# Minibinder edits against a TerB family tellurite resistance protein

The target is a TerB family tellurite resistance protein from Cytophagales, or possibly one domain of it.

Target sequence: MKNNPNFNTGLLFITYLLMSSDQEISENELDYLDSVRLDAGINEEEFRAFYNSAFGKSERELYQIGMDAINQCSDTEKVQIFVKLYGMALADEVLRVKEVRFILYATRMADVSMERVIEMANEVGIAVS

Starting binder sequence: QKSKEVSEEAFEFLKKMAKVFLEEIAKGDEDVSDEDIEMLFEFVTETLSPEEIRRLLKEVFGI

The predicted pose of the binder on its target:
Amino acid sequence: MKNNPNFNTGLLFITYLLMSSDQEISENELDYLDSVRLDAGINEEEFRAFYNSAFGKSERELYQIGMDAINQCSDTEKVQIFVKLYGMALADEVLRVKEVRFILYATRMADVSMERVIEMANEVGIAVS
Amino acid sequence: QKSKEVSEEAFEFLKKMAKVFLEEIAKGDEDVSDEDIEMLFEFVTETLSPEEIRRLLKEVFGI
């Protein structure tokens, strides 16, 4: 099954941005991003095109591309993307100021309910606490 | 709509984010802006009931 291109773009650009916020993306972070795309059913061709497109862009450009795509998604698609975002932010059990800021700003800009994101995370077994 | 309580997971998530900002502020670092504080406050008040906010304050500040 093939996702909406806006869903794929939103998911990949926002998760890439979150992982790269402090430094260049590492091999471990690339593996994690690969797992995100596999989980979403994004094939290798789409993933390669995404990575080539994202490489070298500024944080501002990455954010704008991701948020523009997210804002064309349905409410359900937005919640699904943010479940991954919140889960990734908490994967190492340490949140930093930059990650909290990113979550708050992105959630507001996408007009997504944090309560609905947490509720769906619980339903699918993604730890966000 | 504020008629239902959030799950424990949602509450713990908000508490964790609030603690991150508040701990930075307590250190005296200026990394947390006024806009950051406003955004967190909006987030909390839009998500939690007054009773839940009281609980949050108690658990974060010992009030």

All structures and binding effects described here, however plausible, are predictions rather than measurements.

## Step 1: E9->H, F13->S and F43->L

In the binder's first helix, E9 hydrogen-bonds to target N122, and F13 rests against target Y86, L90, I103, M114, I118 and V128. F43, in the second helix, covers target L104, T107 and M114. Predicted affinity after these edits is greatly reduced, so the starting design remains the current lead.

H9 loses the hydrogen bond, S13 only grazes target Y86 and L90, and L43 lies against Y86, L104 and M114. Leaving a broad hydrophobic patch uncovered at position 13 is a likely cost, though the edits are not separated.

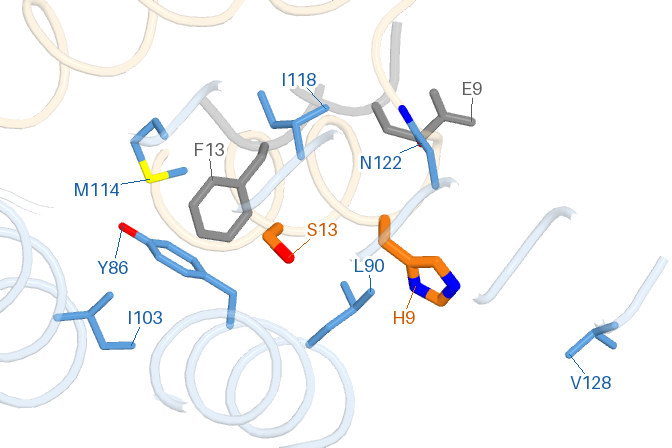
F13->S and E9->H near target Y86, L90, I118 and N122, with old side chains gray, new ones orange and target residues blue. Each close-up shows one of several predicted models, with close polar atoms joined by dashes; some don't hold up in repeat predictions, and the text doesn't count them.

## Step 2: M17->K, E24->D and M39->V

Binder M17, in helix 1, contacts target V100, I103 and L104, while E24 touches V97. In helix 2, M39 meets target L104, Y105 and R108. The variant's predicted affinity falls steeply, and it is discarded.

No reliable bound arrangement emerges, so new contacts cannot be assigned. Burying a charged lysine among hydrocarbon side chains is a plausible penalty, but the other edits may contribute.

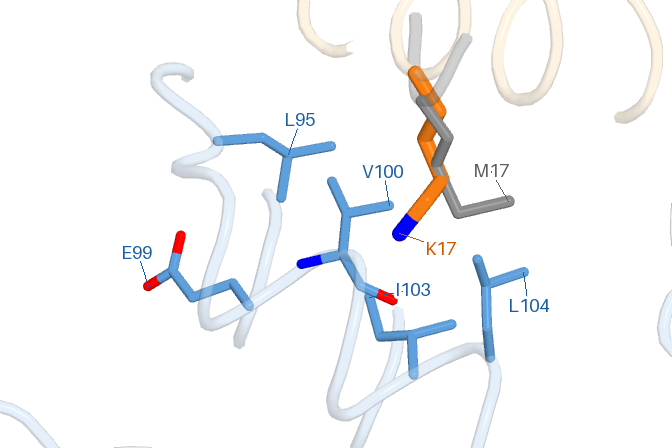
M17->K near target V100, I103 and L104, with the variant overlaid on the earlier design's pose.

## Step 3: E12->Q, E35->L and E46->R

Binder E12 brushes target S129. In helix 2, E35 rests on target Y105 and E46 just reaches R108. Against the current lead, computed affinity is similar, and the edits are not retained.

Q12 has no lasting contact, and L35 still meets Y105. R46 forms a salt bridge with target D111 but sits near the positive R108, so attraction and repulsion may cancel.

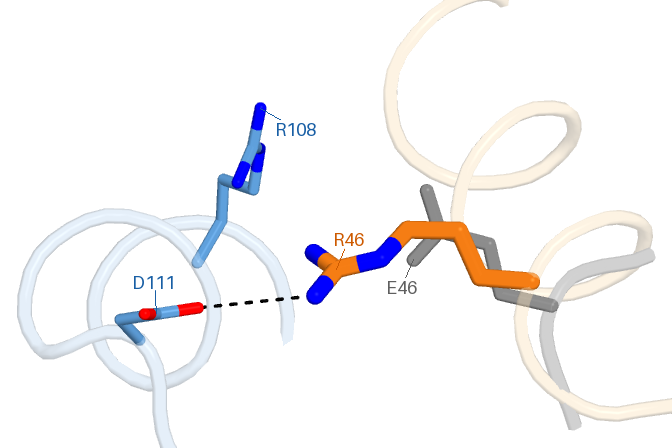
E46->R beside target R108 and D111.

## Step 4: F13->Y, K16->M and M17->W

These helix 1 edits replace F13 on the hydrophobic patch, K16 against target L95, and M17 against target V100, I103 and L104. The variant is predicted to bind less tightly than the current lead and is set aside.

Y13 loses target I103, M16 adds L90, and W17 extends to Y86 and M114. Wider contact does not guarantee a better fit: the enlarged aromatics may crowd each other, or the tyrosine hydroxyl may be poorly accommodated.

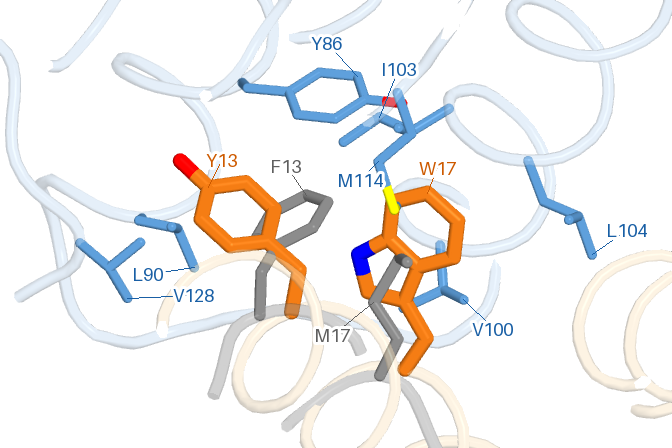
F13->Y and M17->W among target Y86, L90, V100, I103, L104 and M114.

## Step 5: F13->H, V20->A and F21->A

Along helix 1 from F13 and its patch, binder V20 contacts target L95, R96, V97 and V100, and F21 covers V97, V100 and L104. The modelled grip on the target loosens sharply, and the current lead stays.

The variant has no dependable pose. A polar histidine and small alanines together probably remove too much of the helix's hydrophobic face.

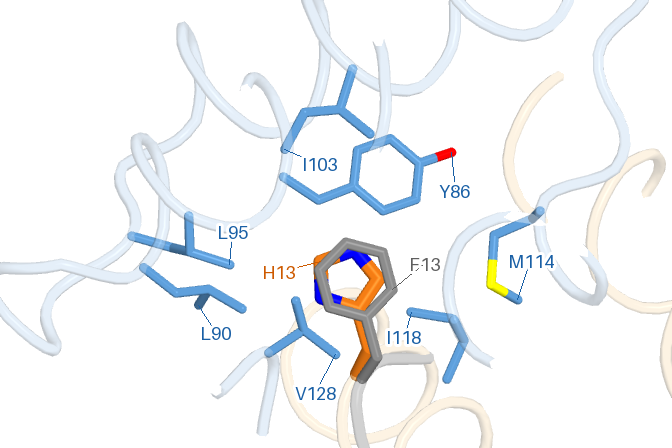
F13->H near target Y86, L90, M114 and I118, with the variant superimposed on the earlier design's pose.

## Step 6: Q1->N

Q1, in the loop at the binder's N terminus, has no persistent target contact. Predicted affinity after Q1->N is improved, and this variant becomes the current lead.

N1 makes no steady contact either. Elsewhere, binder F43 gains target R108, while V6 loses target E115 and M17 loses target I103. These shifts do not clearly explain the gain.

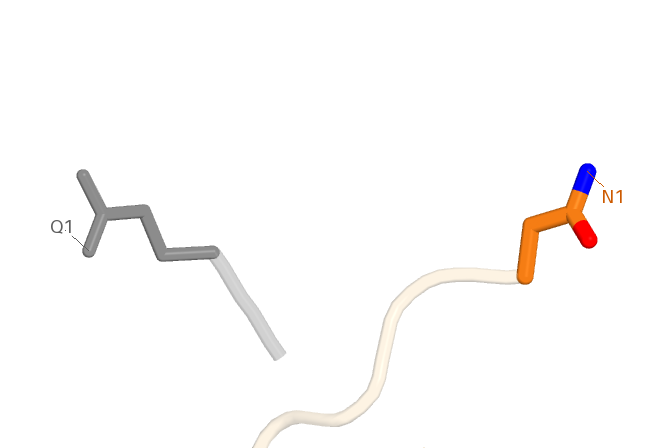
Q1->N, with the old binder overlaid on the new pose and no target residue near enough to draw.

## Step 7: M17->L

Binder M17 now contacts target V100, L104 and M114. The leucine variant's predicted affinity is maintained, and the current lead is unchanged.

L17 retains only V100, while binder V6 gains target E119 and E9 hydrogen-bonds to target S129. Leucine probably serves because it is hydrophobic and close to methionine in size.

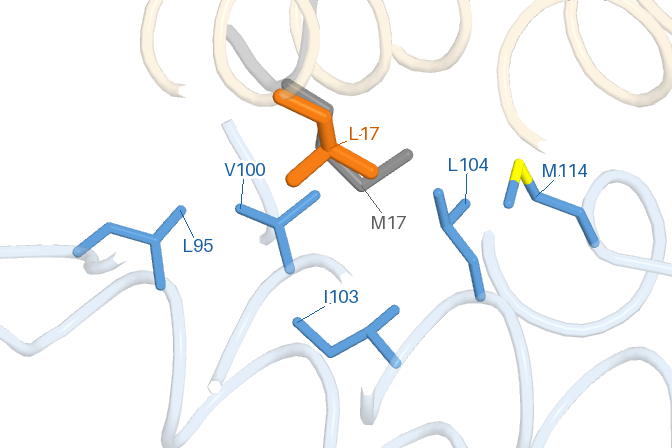
M17->L near target V100, L104 and M114.

## Step 8: E9->Q

In the current lead, binder E9 rests against target N122. With glutamine there, computed affinity is similar, and the edit is not adopted.

Q9 hydrogen-bonds to N122 and touches target I118, which binder A10 loses. An amide can pair with asparagine, so a negative charge appears unnecessary here.

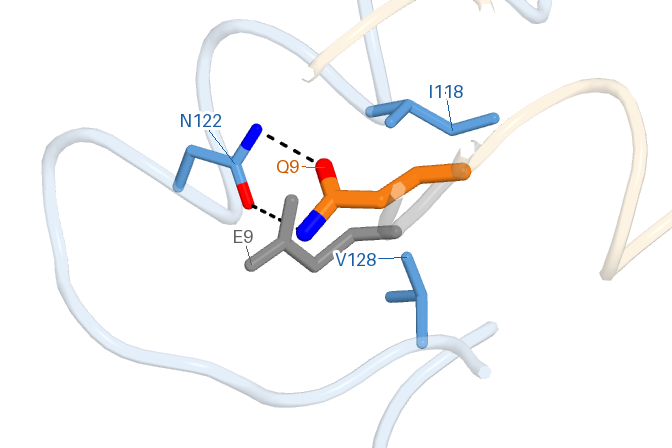
E9->Q near target I118, N122 and V128.

## Step 9: F21->Q, E24->V and D36->E

Binder F21 covers target V97, V100 and L104, and E24 touches V97. D36, in helix 2, forms a salt bridge with target R101 and a hydrogen bond with Y105. The variant is predicted to bind far less tightly than the current lead and is dropped.

Its placement on the target is uncertain. Glutamine probably suits F21's hydrophobic surroundings poorly, and a longer acid at 36 could disturb the polar pairing, but neither effect is isolated.

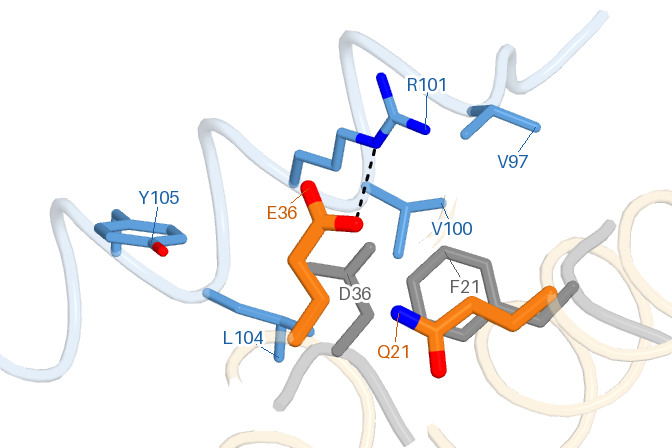
F21->Q and D36->E near target V97, V100, R101, L104 and Y105.

## Step 10: E9->D

This edit shortens the binder's acidic side chain lying against target N122. The modelled grip neither tightens nor loosens appreciably, so the current lead stands.

D9 hydrogen-bonds to N122, and binder A10 again loses target I118. Position 9 seems to accept polar side chains of different lengths.

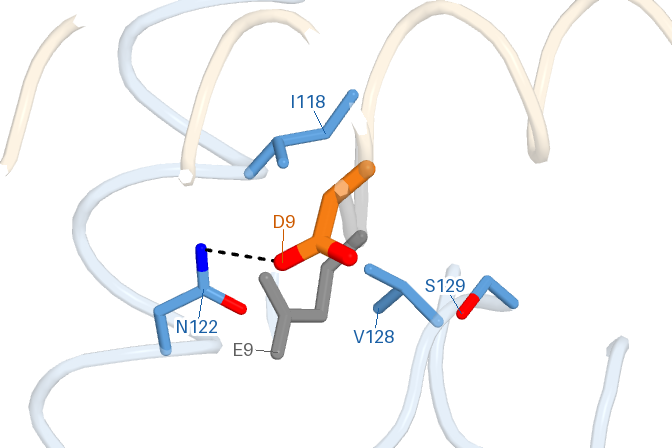
E9->D near target I118, N122 and S129.

## Step 11: E9->Q, K16->R and M39->I

Binder E9 meets target N122, K16 lies against L90 and L95, and M39 contacts L104, Y105 and R108. Predicted affinity after these edits is essentially unchanged, and none is carried forward.

Q9 hydrogen-bonds to N122. R16 keeps lysine's partners and bonds to the backbone of target E93, while I39 keeps methionine's partners. Binder E46 loses a salt bridge with target R108. The largely conserved packing probably accounts for the even result.

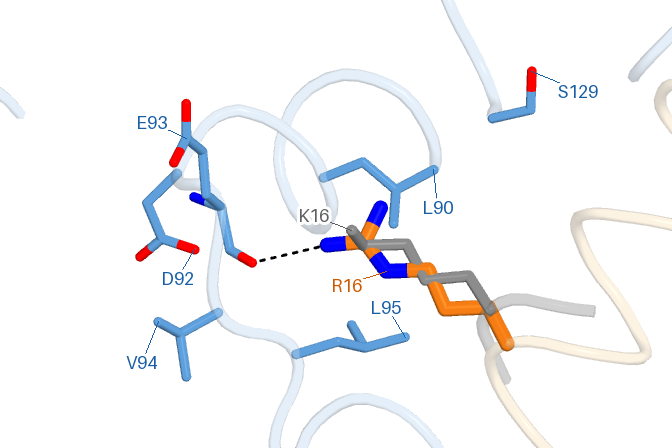
K16->R near target L90, E93 and L95.

## Step 12: T47->K

Binder T47, in helix 2, sits against target E115. The lysine variant's predicted affinity decreases greatly, and threonine stays.

K47 forms a salt bridge with E115, but binder E9 loses target N122 and A10 loses target I118. The long side chain may unsettle the neighbouring helix, although the contacts do not explain so large a drop. Matching a nearby charge does not ensure a benefit.

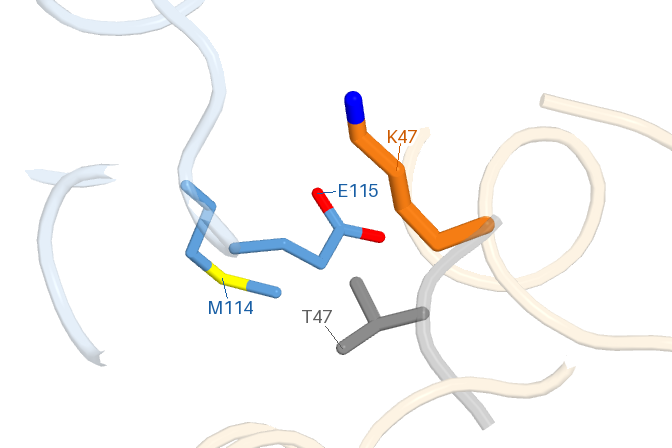
T47->K beside target M114 and E115.

## Step 13: F43->Q

Binder F43 spans target L104, T107, R108 and M114. Relative to the current lead, the variant's computed affinity is much lower, and it is rejected.

Q43 retains only M114, and the binder shifts, losing contacts that include D36's hydrogen bond to target Y105. This single edit suggests that the hydrophobic ring anchors helix 2 in a way a polar amide cannot.

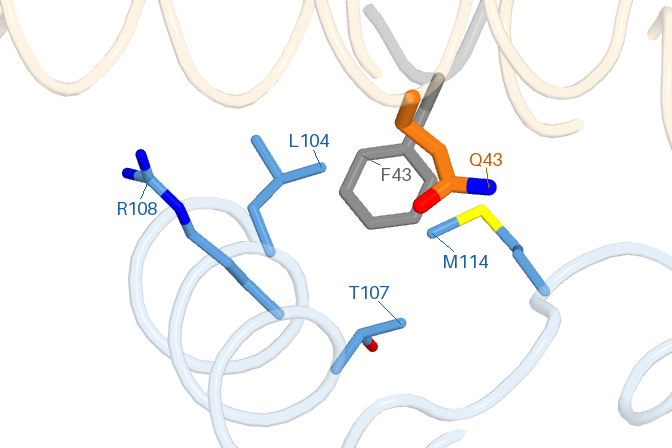
F43->Q among target L104, T107, R108 and M114.

## Step 14: E42->K

Binder E42, in helix 2, forms a salt bridge with target R108. The charge-reversed variant is predicted to bind less tightly than the current lead, which is kept.

K42 lies against R108, placing positive charges together. Trading attraction for repulsion is the likely cause.

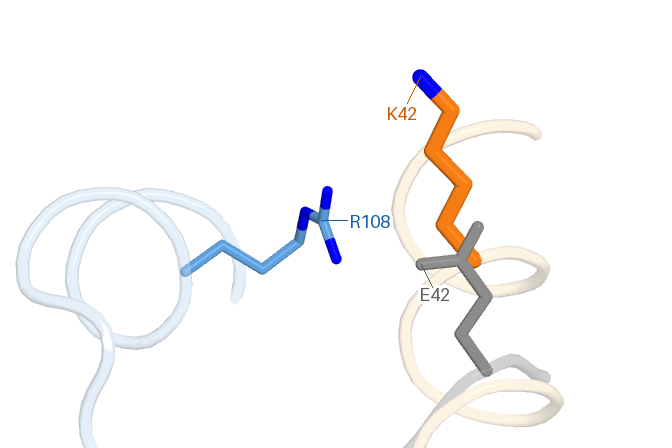
E42->K beside target R108.

## Step 15: F21->Y, E24->Q and D31->N

Binder F21 covers target V97, V100 and L104, and E24 touches V97. D31, in the loop between the helices, hydrogen-bonds through its backbone to target R101. The modelled grip stays about the same, and the edits are not kept.

Y21 retains V97 and V100, Q24 still touches V97, and N31 preserves the backbone bond, though binder D36 loses its bond to target Y105. Keeping an aromatic ring probably helps, and a backbone bond need not depend on side-chain charge.

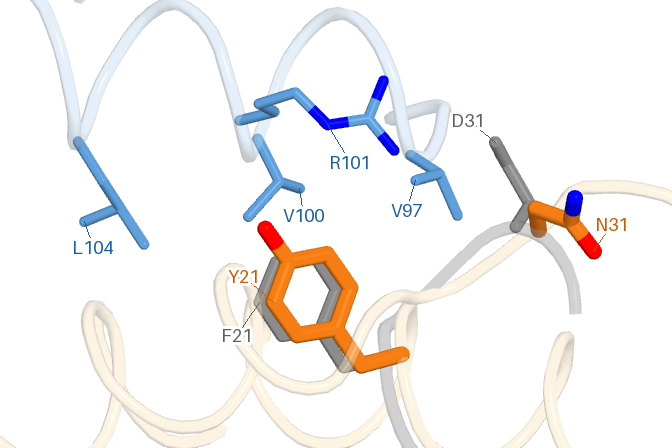
F21->Y and D31->N near target V97, V100, R101 and L104.

## Step 16: F13->M, E24->R and E46->V

Binder F13 contacts target Y86, L90, I103, M114 and I118, E24 touches V97, and E46 pairs with R108. Predicted affinity after these edits is greatly reduced, leaving the current lead in place.

M13 loses I118, R24 still touches V97, and V46 has no stable partner. Methionine may fill the patch less well than a ring, and the charge changes may disfavor this basic part of the target. The E46 salt bridge alone is an unlikely explanation, since step 11 loses it without evident cost.

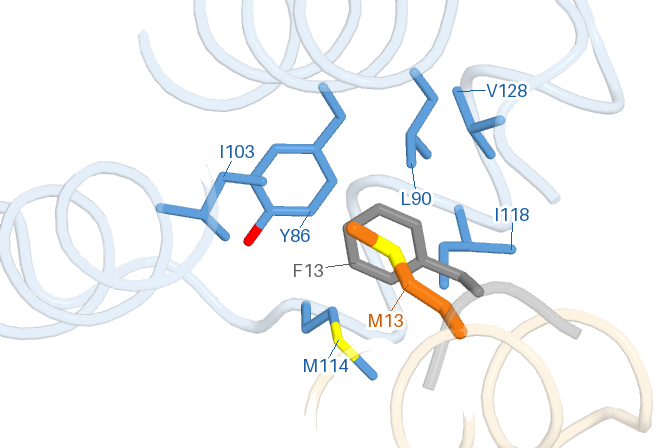
F13->M among target Y86, L90, I103, M114 and I118.

## Step 17: E9->Q, M17->L and E24->A

Along helix 1, binder E9 meets target N122, M17 contacts V100, L104 and M114, and E24 touches V97. The variant's predicted affinity increases, and it becomes the current lead with all three edits.

Q9 stays on N122, L17 contacts V100 and L104, and A24 only skims V97. Binder loop residue E30 now rests on target R96 and hydrogen-bonds to the V97 backbone. The smaller alanine may let the loop approach. E9->Q and M17->L are each neutral alone, but E24->A is never tested alone, so the gain belongs to the combination.

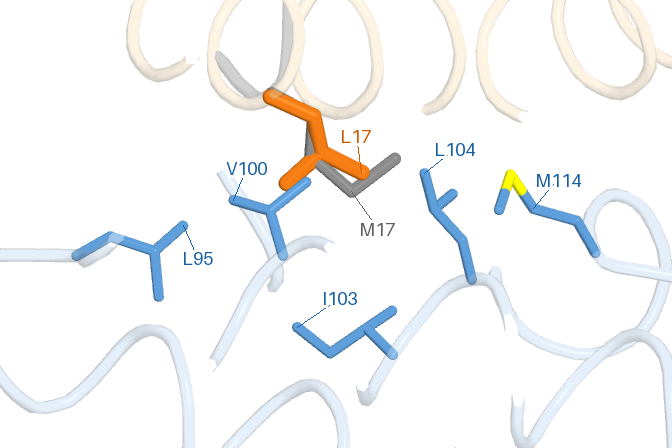
M17->L near target V100, I103, L104 and M114.

## Step 18: K16->R

Binder K16 now contacts target L90. Against the current lead, the arginine variant's computed affinity is similar, and lysine is retained.

R16 also rests on L90, while binder E30 loses its packing against target R96. Both long, basic side chains probably offer the leucine a comparable hydrocarbon stem.

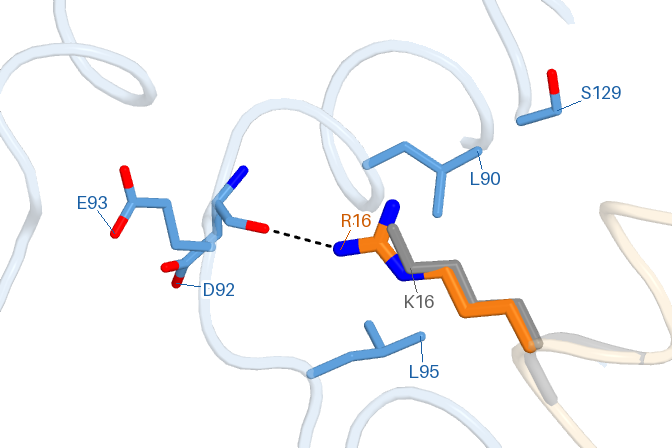
K16->R near target L90, E93 and L95.

## Final design and target preferences

The best design is the step 17 variant, carrying Q1->N, E9->Q, M17->L and E24->A. It has a confidently modelled interface and is predicted to bind more tightly than the starting design.

Final binder sequence: NKSKEVSEQAFEFLKKLAKVFLEAIAKGDEDVSDEDIEMLFEFVTETLSPEEIRRLLKEVFGI

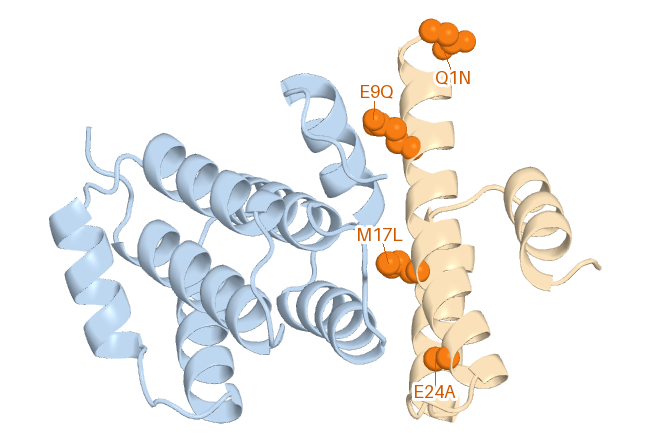
The whole final complex, with the target pale blue, the binder pale orange and side chains that differ from the start as orange spheres.

The predictions favor a hydrophobic core built from both binder helices. Phenylalanine suits position 13, against target Y86, L90, M114 and I118, and position 43, against target L104, T107, R108 and M114. Every variant replacing either fares worse, although only F43->Q is isolated. Across target V97, V100 and L104, the favored binder residues are leucine or methionine at 17, valine at 20 and an aromatic at 21.

Around this core, the predictions favor acids at binder positions 36 and 42, facing target R101 and R108, and a loop close enough to hydrogen-bond with target V97 and R101. Threonine is preferred to lysine at 47. There is more latitude at 9 (glutamate, glutamine or aspartate), 16 (lysine or arginine) and 39 (methionine or isoleucine). Alanine at 24 is part of a favorable combination, and asparagine at 1 is favored for no evident structural reason.

The predictions disfavor small or polar replacements in the core, combined enlargement of positions 13 and 17, a positive charge at 42, and lysine at 47 despite its salt bridge.